# Replacements in a nanobody modelled against a plant nuclear pore protein

The starting design is a 126-residue nanobody that sits against a helical surface of a nuclear pore protein from flowering plants (Mesangiospermae). The target chain may be a single domain of that protein.

Target: MELLMEILLWDGGIQLLLGPSGMGEGELKKYMMDWRSRQQFLLEAAHRCQEAGLYDKDVEIHKRVGAFAMALQTINKCLSDAVSAMAWSMLDGESRAAALIHSGNEILETTRNSSEASIQEKDLISKQQTVLRQLEAHPLLQKQYASYLP

Starting design: QVQLQESGGGLVQAGGSLRLSCAASGSIFSRNASGWYRQAPGKEREFVAGILPNGKTYYADSVKGRFTISRDNAKNTVYLQMNSLKPEDTAVYYCAVARVTLLGPDIVIGVKIDYWGQGTQVTVSS

Co-folded model of the target and the binder:
């Protein structure tokens, strides 16, 4: 259990244990046949990533377990921190903000086509979508996101 | 005219601590954002820490977990507690009073410095 947790925190550990993004077959299934146990293990891993400031891993794990509202919440936290940091430093936006906006929009596209989310989960996603749209429209971020629009 | 007086700088060994103070006339810090910036020789002035009137704080990545900004409105003073100091923290530290533009209660989307202090030297020896 703890060895699997440590592997997840390594570079490439998510891809090793959970497979490439969008794949349903990863090495973790060989050690945990029970779906509920895998979900609980992955949510604990995401919690440890959040405590360690590994927000990219936090987002990826939450996406893999279908906790899209939590993934969006982490994205919005990172965007908010990035915007505030740029403002205090009196700098223009950075390319990381554009990548975070893109990731958030991909999650929202995924949730539009899903009928599996509860009413509570859909409400949480809608709240996070509102925050993402406000950040996305902000002048400090407009330069960075525009380069992603071909 | 607002006057900002920094104090608490000096020479300290790596791993040591210092506490900087910035005192101002009037009740400027209760109504305005404020912060600390630093400038090492040959480098541009860079952000260290900031605090809003509502008490929300912000830190540069290089000092997170080591430095703490705080404010005492009764004394009209802003502090920077610096722990686990490293040689790369060596710089002149400036107190600043700022106007900020917010998105919501705590997302800072613009900063304009109205007043700078004179600076206080911090030197961290190895």
């Amino acid at each position: 259990m703890e060895l699997l947790m440590e592997i997840l925190l390594w570079d490439g550990g998510i891809q090793l244990l959970l497979g490439p993004s969008g794949m349903g077959e990863g090495e973790l299934k060989k050690y945990m046949m029970d779906w509920r146990s895998r979900q609980q293990f992955l949510l604990e891993a995401a919690h440890r990533c959040q405590e360690a400031g590994l927000y990219d891993k936090d987002v990826e794990i939450h996406k893999r377990v279908g906790a899209f509202a939590m993934a969006l919440q982490t994205i919005n936290k990172c965007l908010s921190d990035a915007v505030s940091a740029m403002a205090w430093s009196m700098l223009d936006g950075e390319s990381r903000a554009a990548a975070l906006i893109h990731s958030g929009n991909e999650i929202l596209e995924t949730t539009r086509n899903s009928s599996e989310a509860s009413i509570q989960e859909k409400d949480l996603i809608s709240k996070q979508q509102t925050v993402l749209r406000q950040l996305e429209a902000h002048p400090l971020l407009q330069k960075q996101y525009a380069s992603y629009l071909p | 005219q607002v006057q900002l007086q920094e104090s608490g700088g000096g020479l300290v060994q790596a791993g040591g601590s210092l506490r900087l103070s910035c005192a101002a006339s009037g009740s400027i810090f209760s109504r305005n954002a404020s912060g600390w910036y630093r400038q090492a020789p040959g480098k541009e002035r860079e952000f260290v820490a900031g605090i809003l009137p509502n008490g929300k704080t912000y830190y540069a990545d290089s000092v997170k977990g080591r430095f703490t900004i705080s404010r005492d409105n009764a004394k009209n003073t802003v502090y920077l507690q610096m722990n686990s100091l490293k040689p790369e923290d060596t710089a002149v530290y400036y107190c600043a009073v700022a106007r900020v533009t917010l998105l919501g209660p705590d997302i800072v989307i613009g900063v304009k410095i109205d007043y700078w202090g004179q600076g206080t030297q911090v030197t961290v020896s190895s």

All structures and outcomes are computational predictions, and none has been checked by experiment. Numbering is sequential along each chain and follows no antibody scheme.

The binder surrounds target W88 with framework F47, CDR2 Y58 and CDR3 V100, V108 and V111, while framework Y37 hydrogen-bonds to that tryptophan's backbone. Binder I107 and I109 cover target S80, V83, L135 and H138. Each candidate is made from the running best and compared with it.

## I51L/L52H/I107F/I113V

Binder I51 and L52 graze target W88, I113 grazes target M90, and I107 rests on target S80, V83 and L135. With I51L/L52H/I107F/I113V, the predicted grip loosens. No reliable pose emerges to show which replacement is responsible, and the starting design stays.

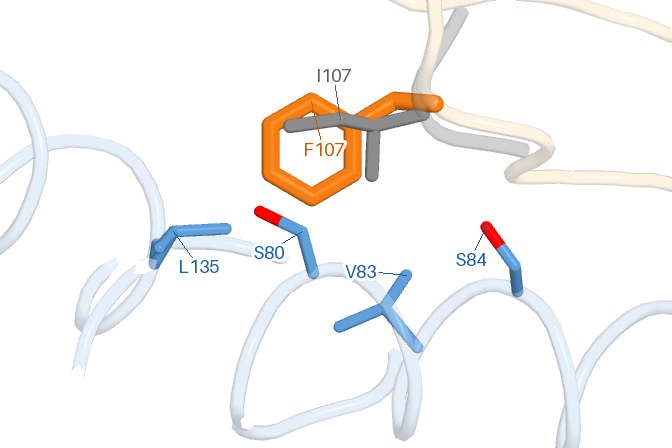
I107F is shown with the old side chain gray, the new one orange, and target S80, V83, S84 and L135 blue. The close-ups each come from a single predicted structure, whose polar contacts are dashed; the text follows the consensus of the predictions, so the two can differ.

## Y58I/I109H

Binder Y58 lies against target S84 and W88, and I109 against target V83 and H138. Relative to the running best, Y58I/I109H reduces predicted binding and is dropped. Its pose is uncertain, but losing an aromatic ring or putting a polar group beside target V83 could be the cost.

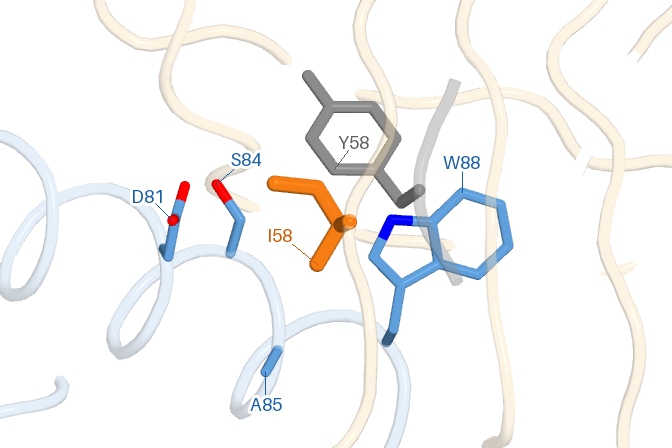
Y58I is shown beside target D81, S84, A85 and W88.

## S34D

In CDR1, S34 only brushes target W88. When S34D is applied, modelled binding persists about unchanged, and the replacement is not kept. The aspartate makes equally little contact, which may be why its charge is tolerated.

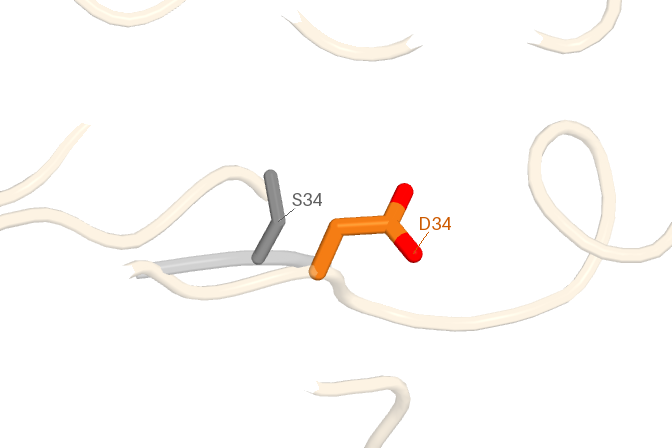
S34D is shown with no target residue near enough to draw.

## Y58T/V111T

Binder Y58 and V111 both flank target W88, and also touch target S84 and A87, respectively. It would seem that Y58T/V111T leaves predicted affinity lower, so the starting design remains. The candidate cannot be placed reliably; two small, polar threonines may cover the tryptophan less well.

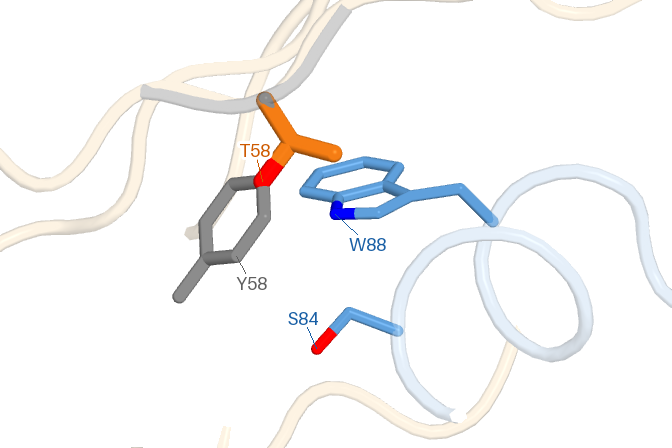
Y58T is laid onto the earlier pose, beside target S84 and W88.

## V108N

Binder V108 contacts target S84, A87 and W88, and its backbone hydrogen-bonds to that serine. Following V108N, computed binding is sharply reduced, and the candidate is discarded. No dependable pose results, but a polar amide probably suits this largely nonpolar spot poorly.

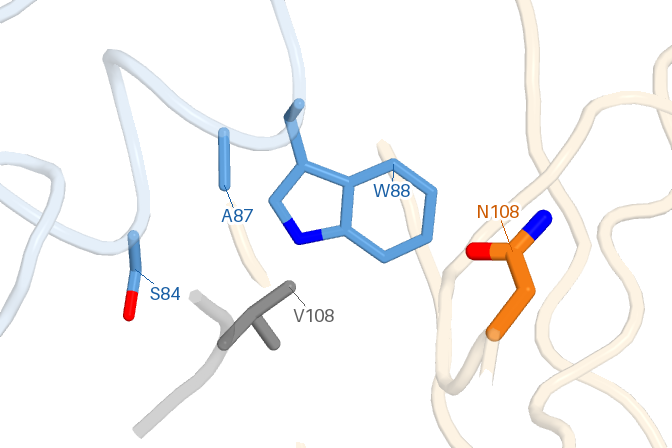
V108N is overlaid on the earlier pose, with target S84, A87 and W88.

## G110I

In CDR3, G110 has no side chain and scarcely reaches target A87. G110I tightens the predicted grip and becomes the running best.

The isoleucine lies against target S84, A87 and W88, and its backbone hydrogen-bonds to target H138. The pose shifts: binder A33 meets target W88, and binder F47 and Y58 reach target M90. Meanwhile, binder V100 leaves target W88, and V108 loses its packing and hydrogen bond with target S84. The gain plausibly comes from new nonpolar surface against the helix, together with this reseating.

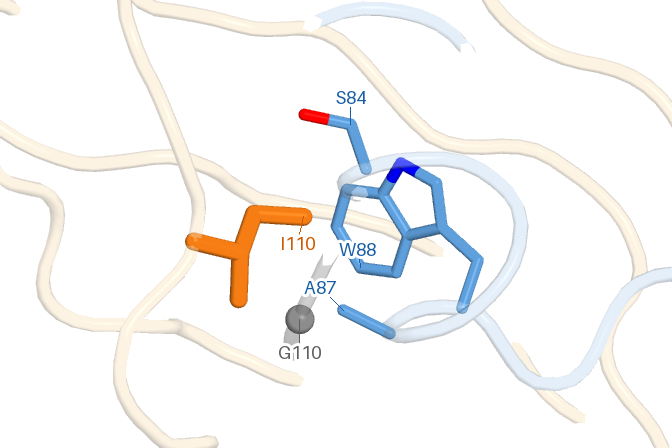
G110I is shown with the old binder laid onto the new pose, near target S84, A87 and W88.

## S34G/L103P

Binder S34 still grazes target W88, while L103 in CDR3 rests on target Q134 and L135. S34G/L103P improves predicted binding, and both replacements are carried forward.

Binder G34 remains marginal, and P103 touches target V131. Binder I107, I109 and I113 gain contacts with target V131, Q134 and W88, respectively, while Y58 leaves target M90 and I109 leaves target S80. Proline may stiffen the loop and glycine may make room near the tryptophan, but their effects cannot be separated.

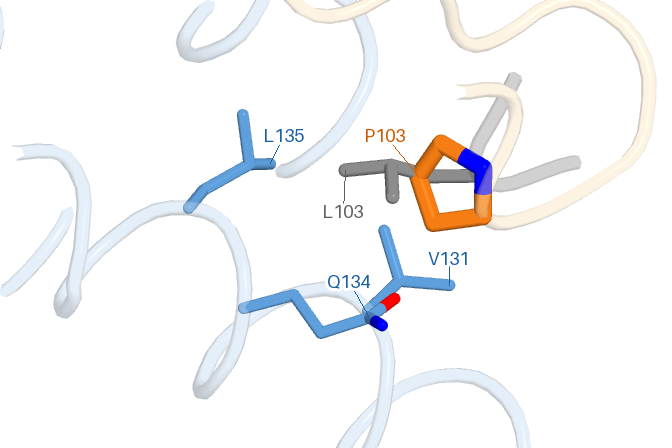
L103P is shown beside target V131, Q134 and L135.

## G35K/Y59Q

Binder G35 lies at the edge of target W88, and Y59 has no lasting target contact. With G35K/Y59Q applied, binding is expected to weaken greatly, and neither is retained. There is no trustworthy pose, though a long, charged lysine might crowd the tryptophan.

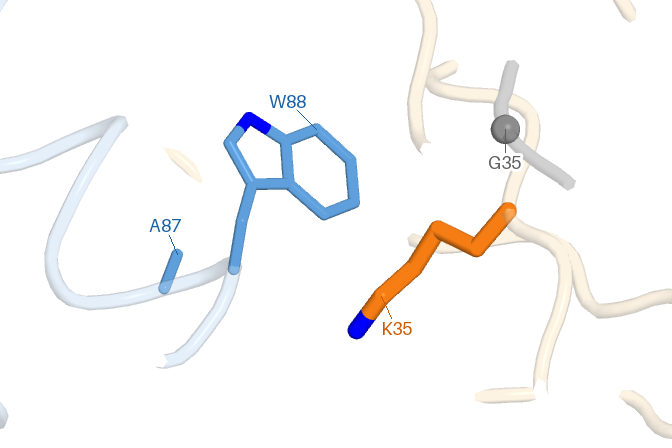
G35K is shown near target A87 and W88.

## P105D

In CDR3, P105 makes no consistent contact with the target. P105D appears to leave predicted affinity about where it was, so proline stays. The aspartate hydrogen-bonds to target Q128, but a peripheral bond like this may do little more than replace bonds to water.

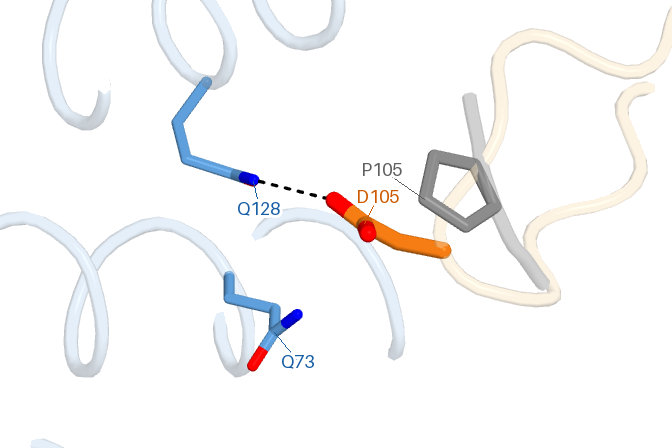
P105D is shown with target Q73 and Q128.

## R99E/T101K/I110V/V111I

Of these CDR3 residues, only I110 now engages the target steadily, at S84, A87, W88 and H138. Following R99E/T101K/I110V/V111I, computed binding is enhanced, and the candidate becomes the running best.

Binder V110 keeps those contacts and adds a backbone hydrogen bond to target S84, while I111 reaches target P139. Binder P103 moves from target V131 to Q134 and L135, I109 regains target S80, and I107 leaves target K77 and V131. Binder E99 and K101 form no stable contacts, so a better fit at 110 and 111 is a plausible explanation, although no replacement is isolated.

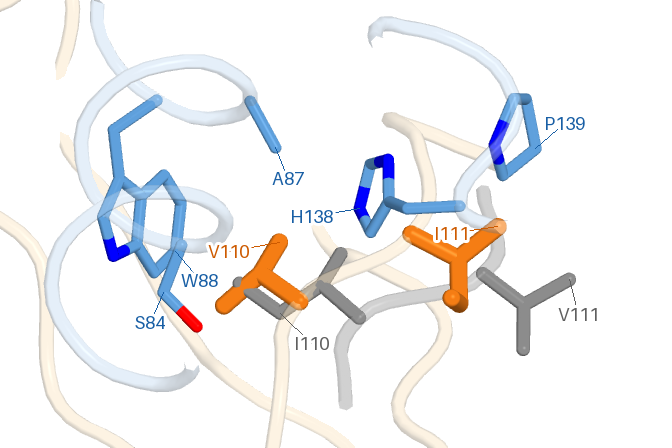
I110V/V111I is shown against target S84, A87, W88, H138 and P139.

## A33V/L52A/P103L/V110P

Binder A33 and L52 touch target W88, P103 touches target Q134 and L135, and the V110 backbone bonds to target S84 and H138. A33V/L52A/P103L/V110P loosens the predicted grip severely and is set aside. The pose is unresolved. Proline lacks a backbone amide hydrogen and could disrupt bonding at 110, but the other replacements may also contribute.

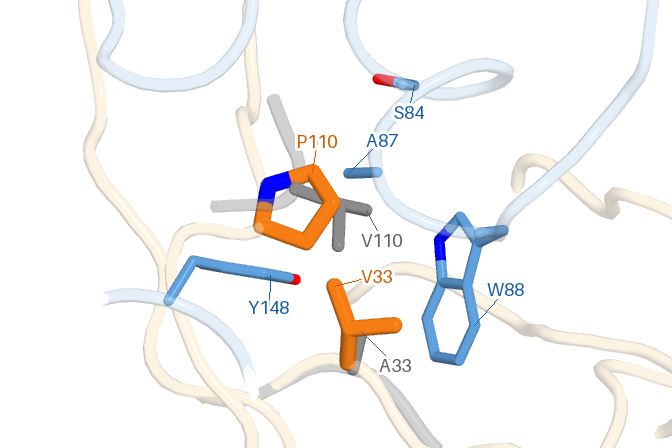
V110P and A33V are shown with target S84, A87, W88 and Y148.

## G34A/K56R/I109L/K112R

Binder G34 skims target W88, K56 forms a salt bridge with target D81, I109 rests on target S80, V83 and L135, and K112 has no steady partner. G34A/K56R/I109L/K112R greatly reduces predicted binding and is not adopted.

Binder R56 keeps the salt bridge, and A34 and R112 gain no contacts. Binder L109 exchanges target S80 for H138, although these modest differences do not readily explain so large a loss.

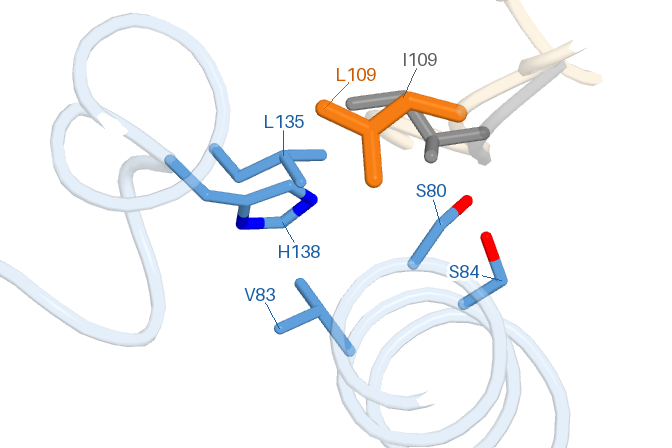
I109L, one of this candidate's replacements, is shown with target S80, V83, S84, L135 and H138.

## I109L

Binder I109, on target S80, V83 and L135, is now replaced alone. When I109L is applied, modelled binding weakens greatly, so isoleucine stays.

Leucine again trades target S80 for H138, and binder L52 loses contact with target W88. This replacement could thus account for the preceding loss by itself. The two side chains are equal in size and similarly hydrophobic, which suggests that the site depends on shape, specifically isoleucine's branch next to the backbone.

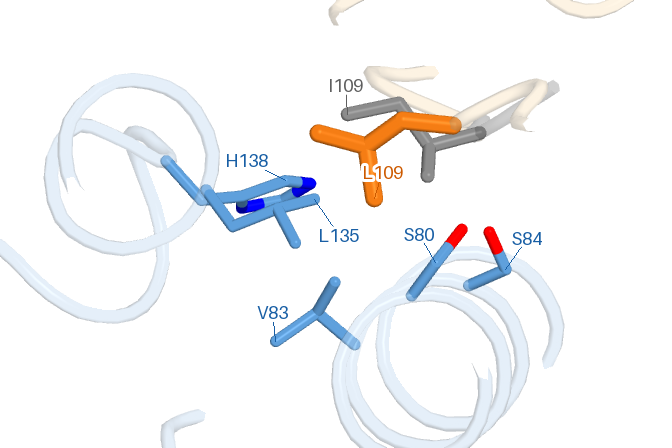
I109L is shown beside target S80, V83, S84, L135 and H138.

## A98I/V110H

Binder A98 touches target W88, and V110 fits against target S84, A87 and W88. It would seem that A98I/V110H leaves predicted affinity far lower, and the running best stands. No clear pose is obtained, but either larger side chain might overfill the space around the tryptophan.

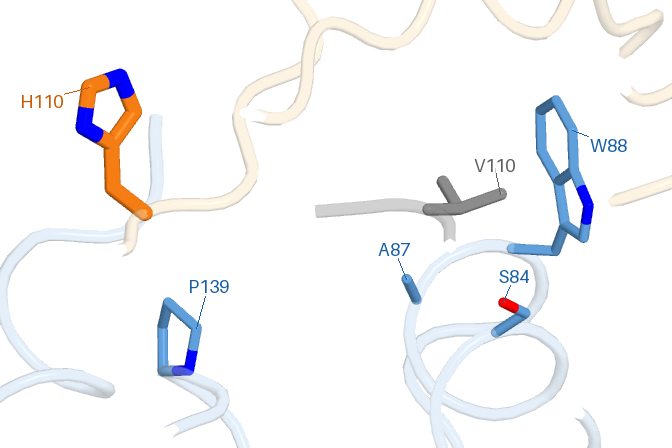
V110H is laid onto the earlier pose, near target S84, A87, W88 and P139.

## Y58F

Binder Y58 hydrogen-bonds to target D81 and lies over target S84, A85 and W88. Following Y58F, computed binding is essentially unaltered, and tyrosine is retained. Phenylalanine contacts target D81, S84, W88 and M90, while binder L52 slips off target W88. The ring therefore seems to matter more than the hydroxyl's hydrogen bond.

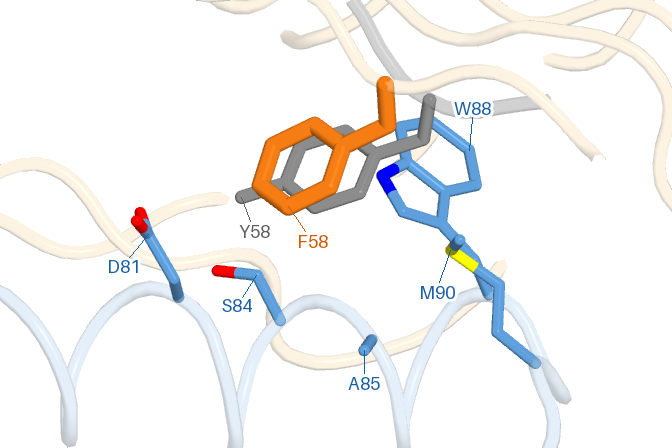
Y58F is shown with target D81, S84, A85, W88 and M90.

## A33L/G50Y

Binder A33 rests against target W88, which binder G50 only just reaches. A33L/G50Y loosens the predicted grip drastically and is rejected. Without a credible pose, crowding of the tryptophan by the added bulk remains an inference.

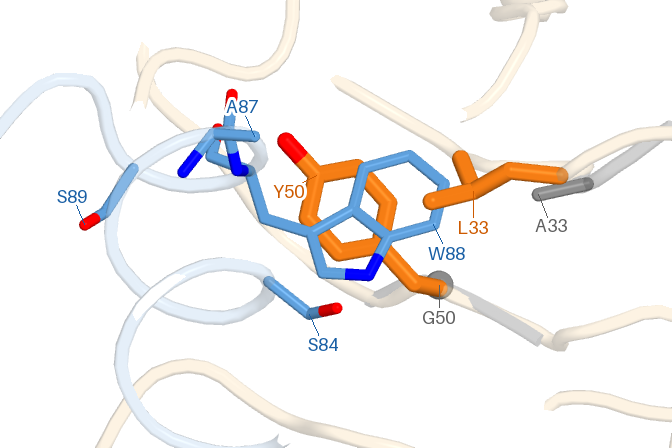
A33L/G50Y is overlaid on the earlier pose, beside target S84, A87, W88 and S89.

## The final design and what the target favors

The overall best carries S34G/R99E/T101K/L103P/G110V/V111I. Its predicted binding is far better than that of the start, and its interface is modelled with moderate confidence.

Final design: QVQLQESGGGLVQAGGSLRLSCAASGSIFSRNAGGWYRQAPGKEREFVAGILPNGKTYYADSVKGRFTISRDNAKNTVYLQMNSLKPEDTAVYYCAVAEVKLPGPDIVIVIKIDYWGQGTQVTVSS

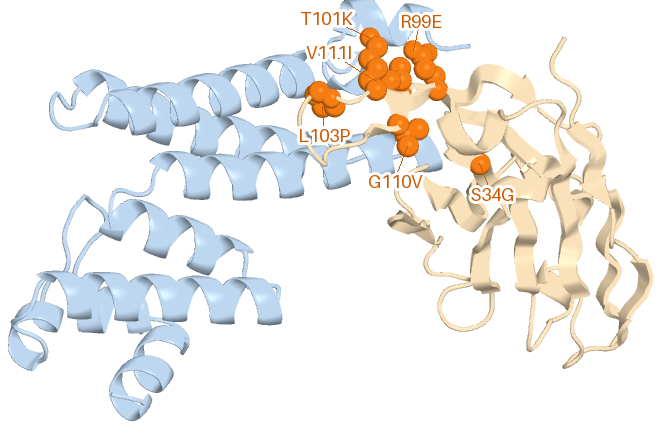
The final complex is shown with the target pale blue, the binder pale orange, and side chains that differ from the start as orange spheres.

The predictions favor a binder that encloses target W88 with aromatic Y37, F47 and Y58, aliphatic L52 and I113, and small A33 and A98. Phenylalanine serves about as well at 58. In CDR3, they favor valine or isoleucine at 110, against target S84, A87 and W88, with a backbone able to hydrogen-bond, and isoleucine at 109, against target S80, V83 and L135. Binder P103 and I111 extend the interface to target Q134, L135 and P139, and binder K56 pairs with target D81, though their individual contributions are untested.

The clearest replacements to avoid are leucine at binder 109 and, at least in the starting pose, asparagine at 108. Combined replacements also argue, less decisively, against added bulk at 33, 35, 50 and 98, loss of the ring at 58, and proline or histidine at 110. Overall, the predictions favor closely fitting nonpolar side chains over additional side-chain hydrogen bonds.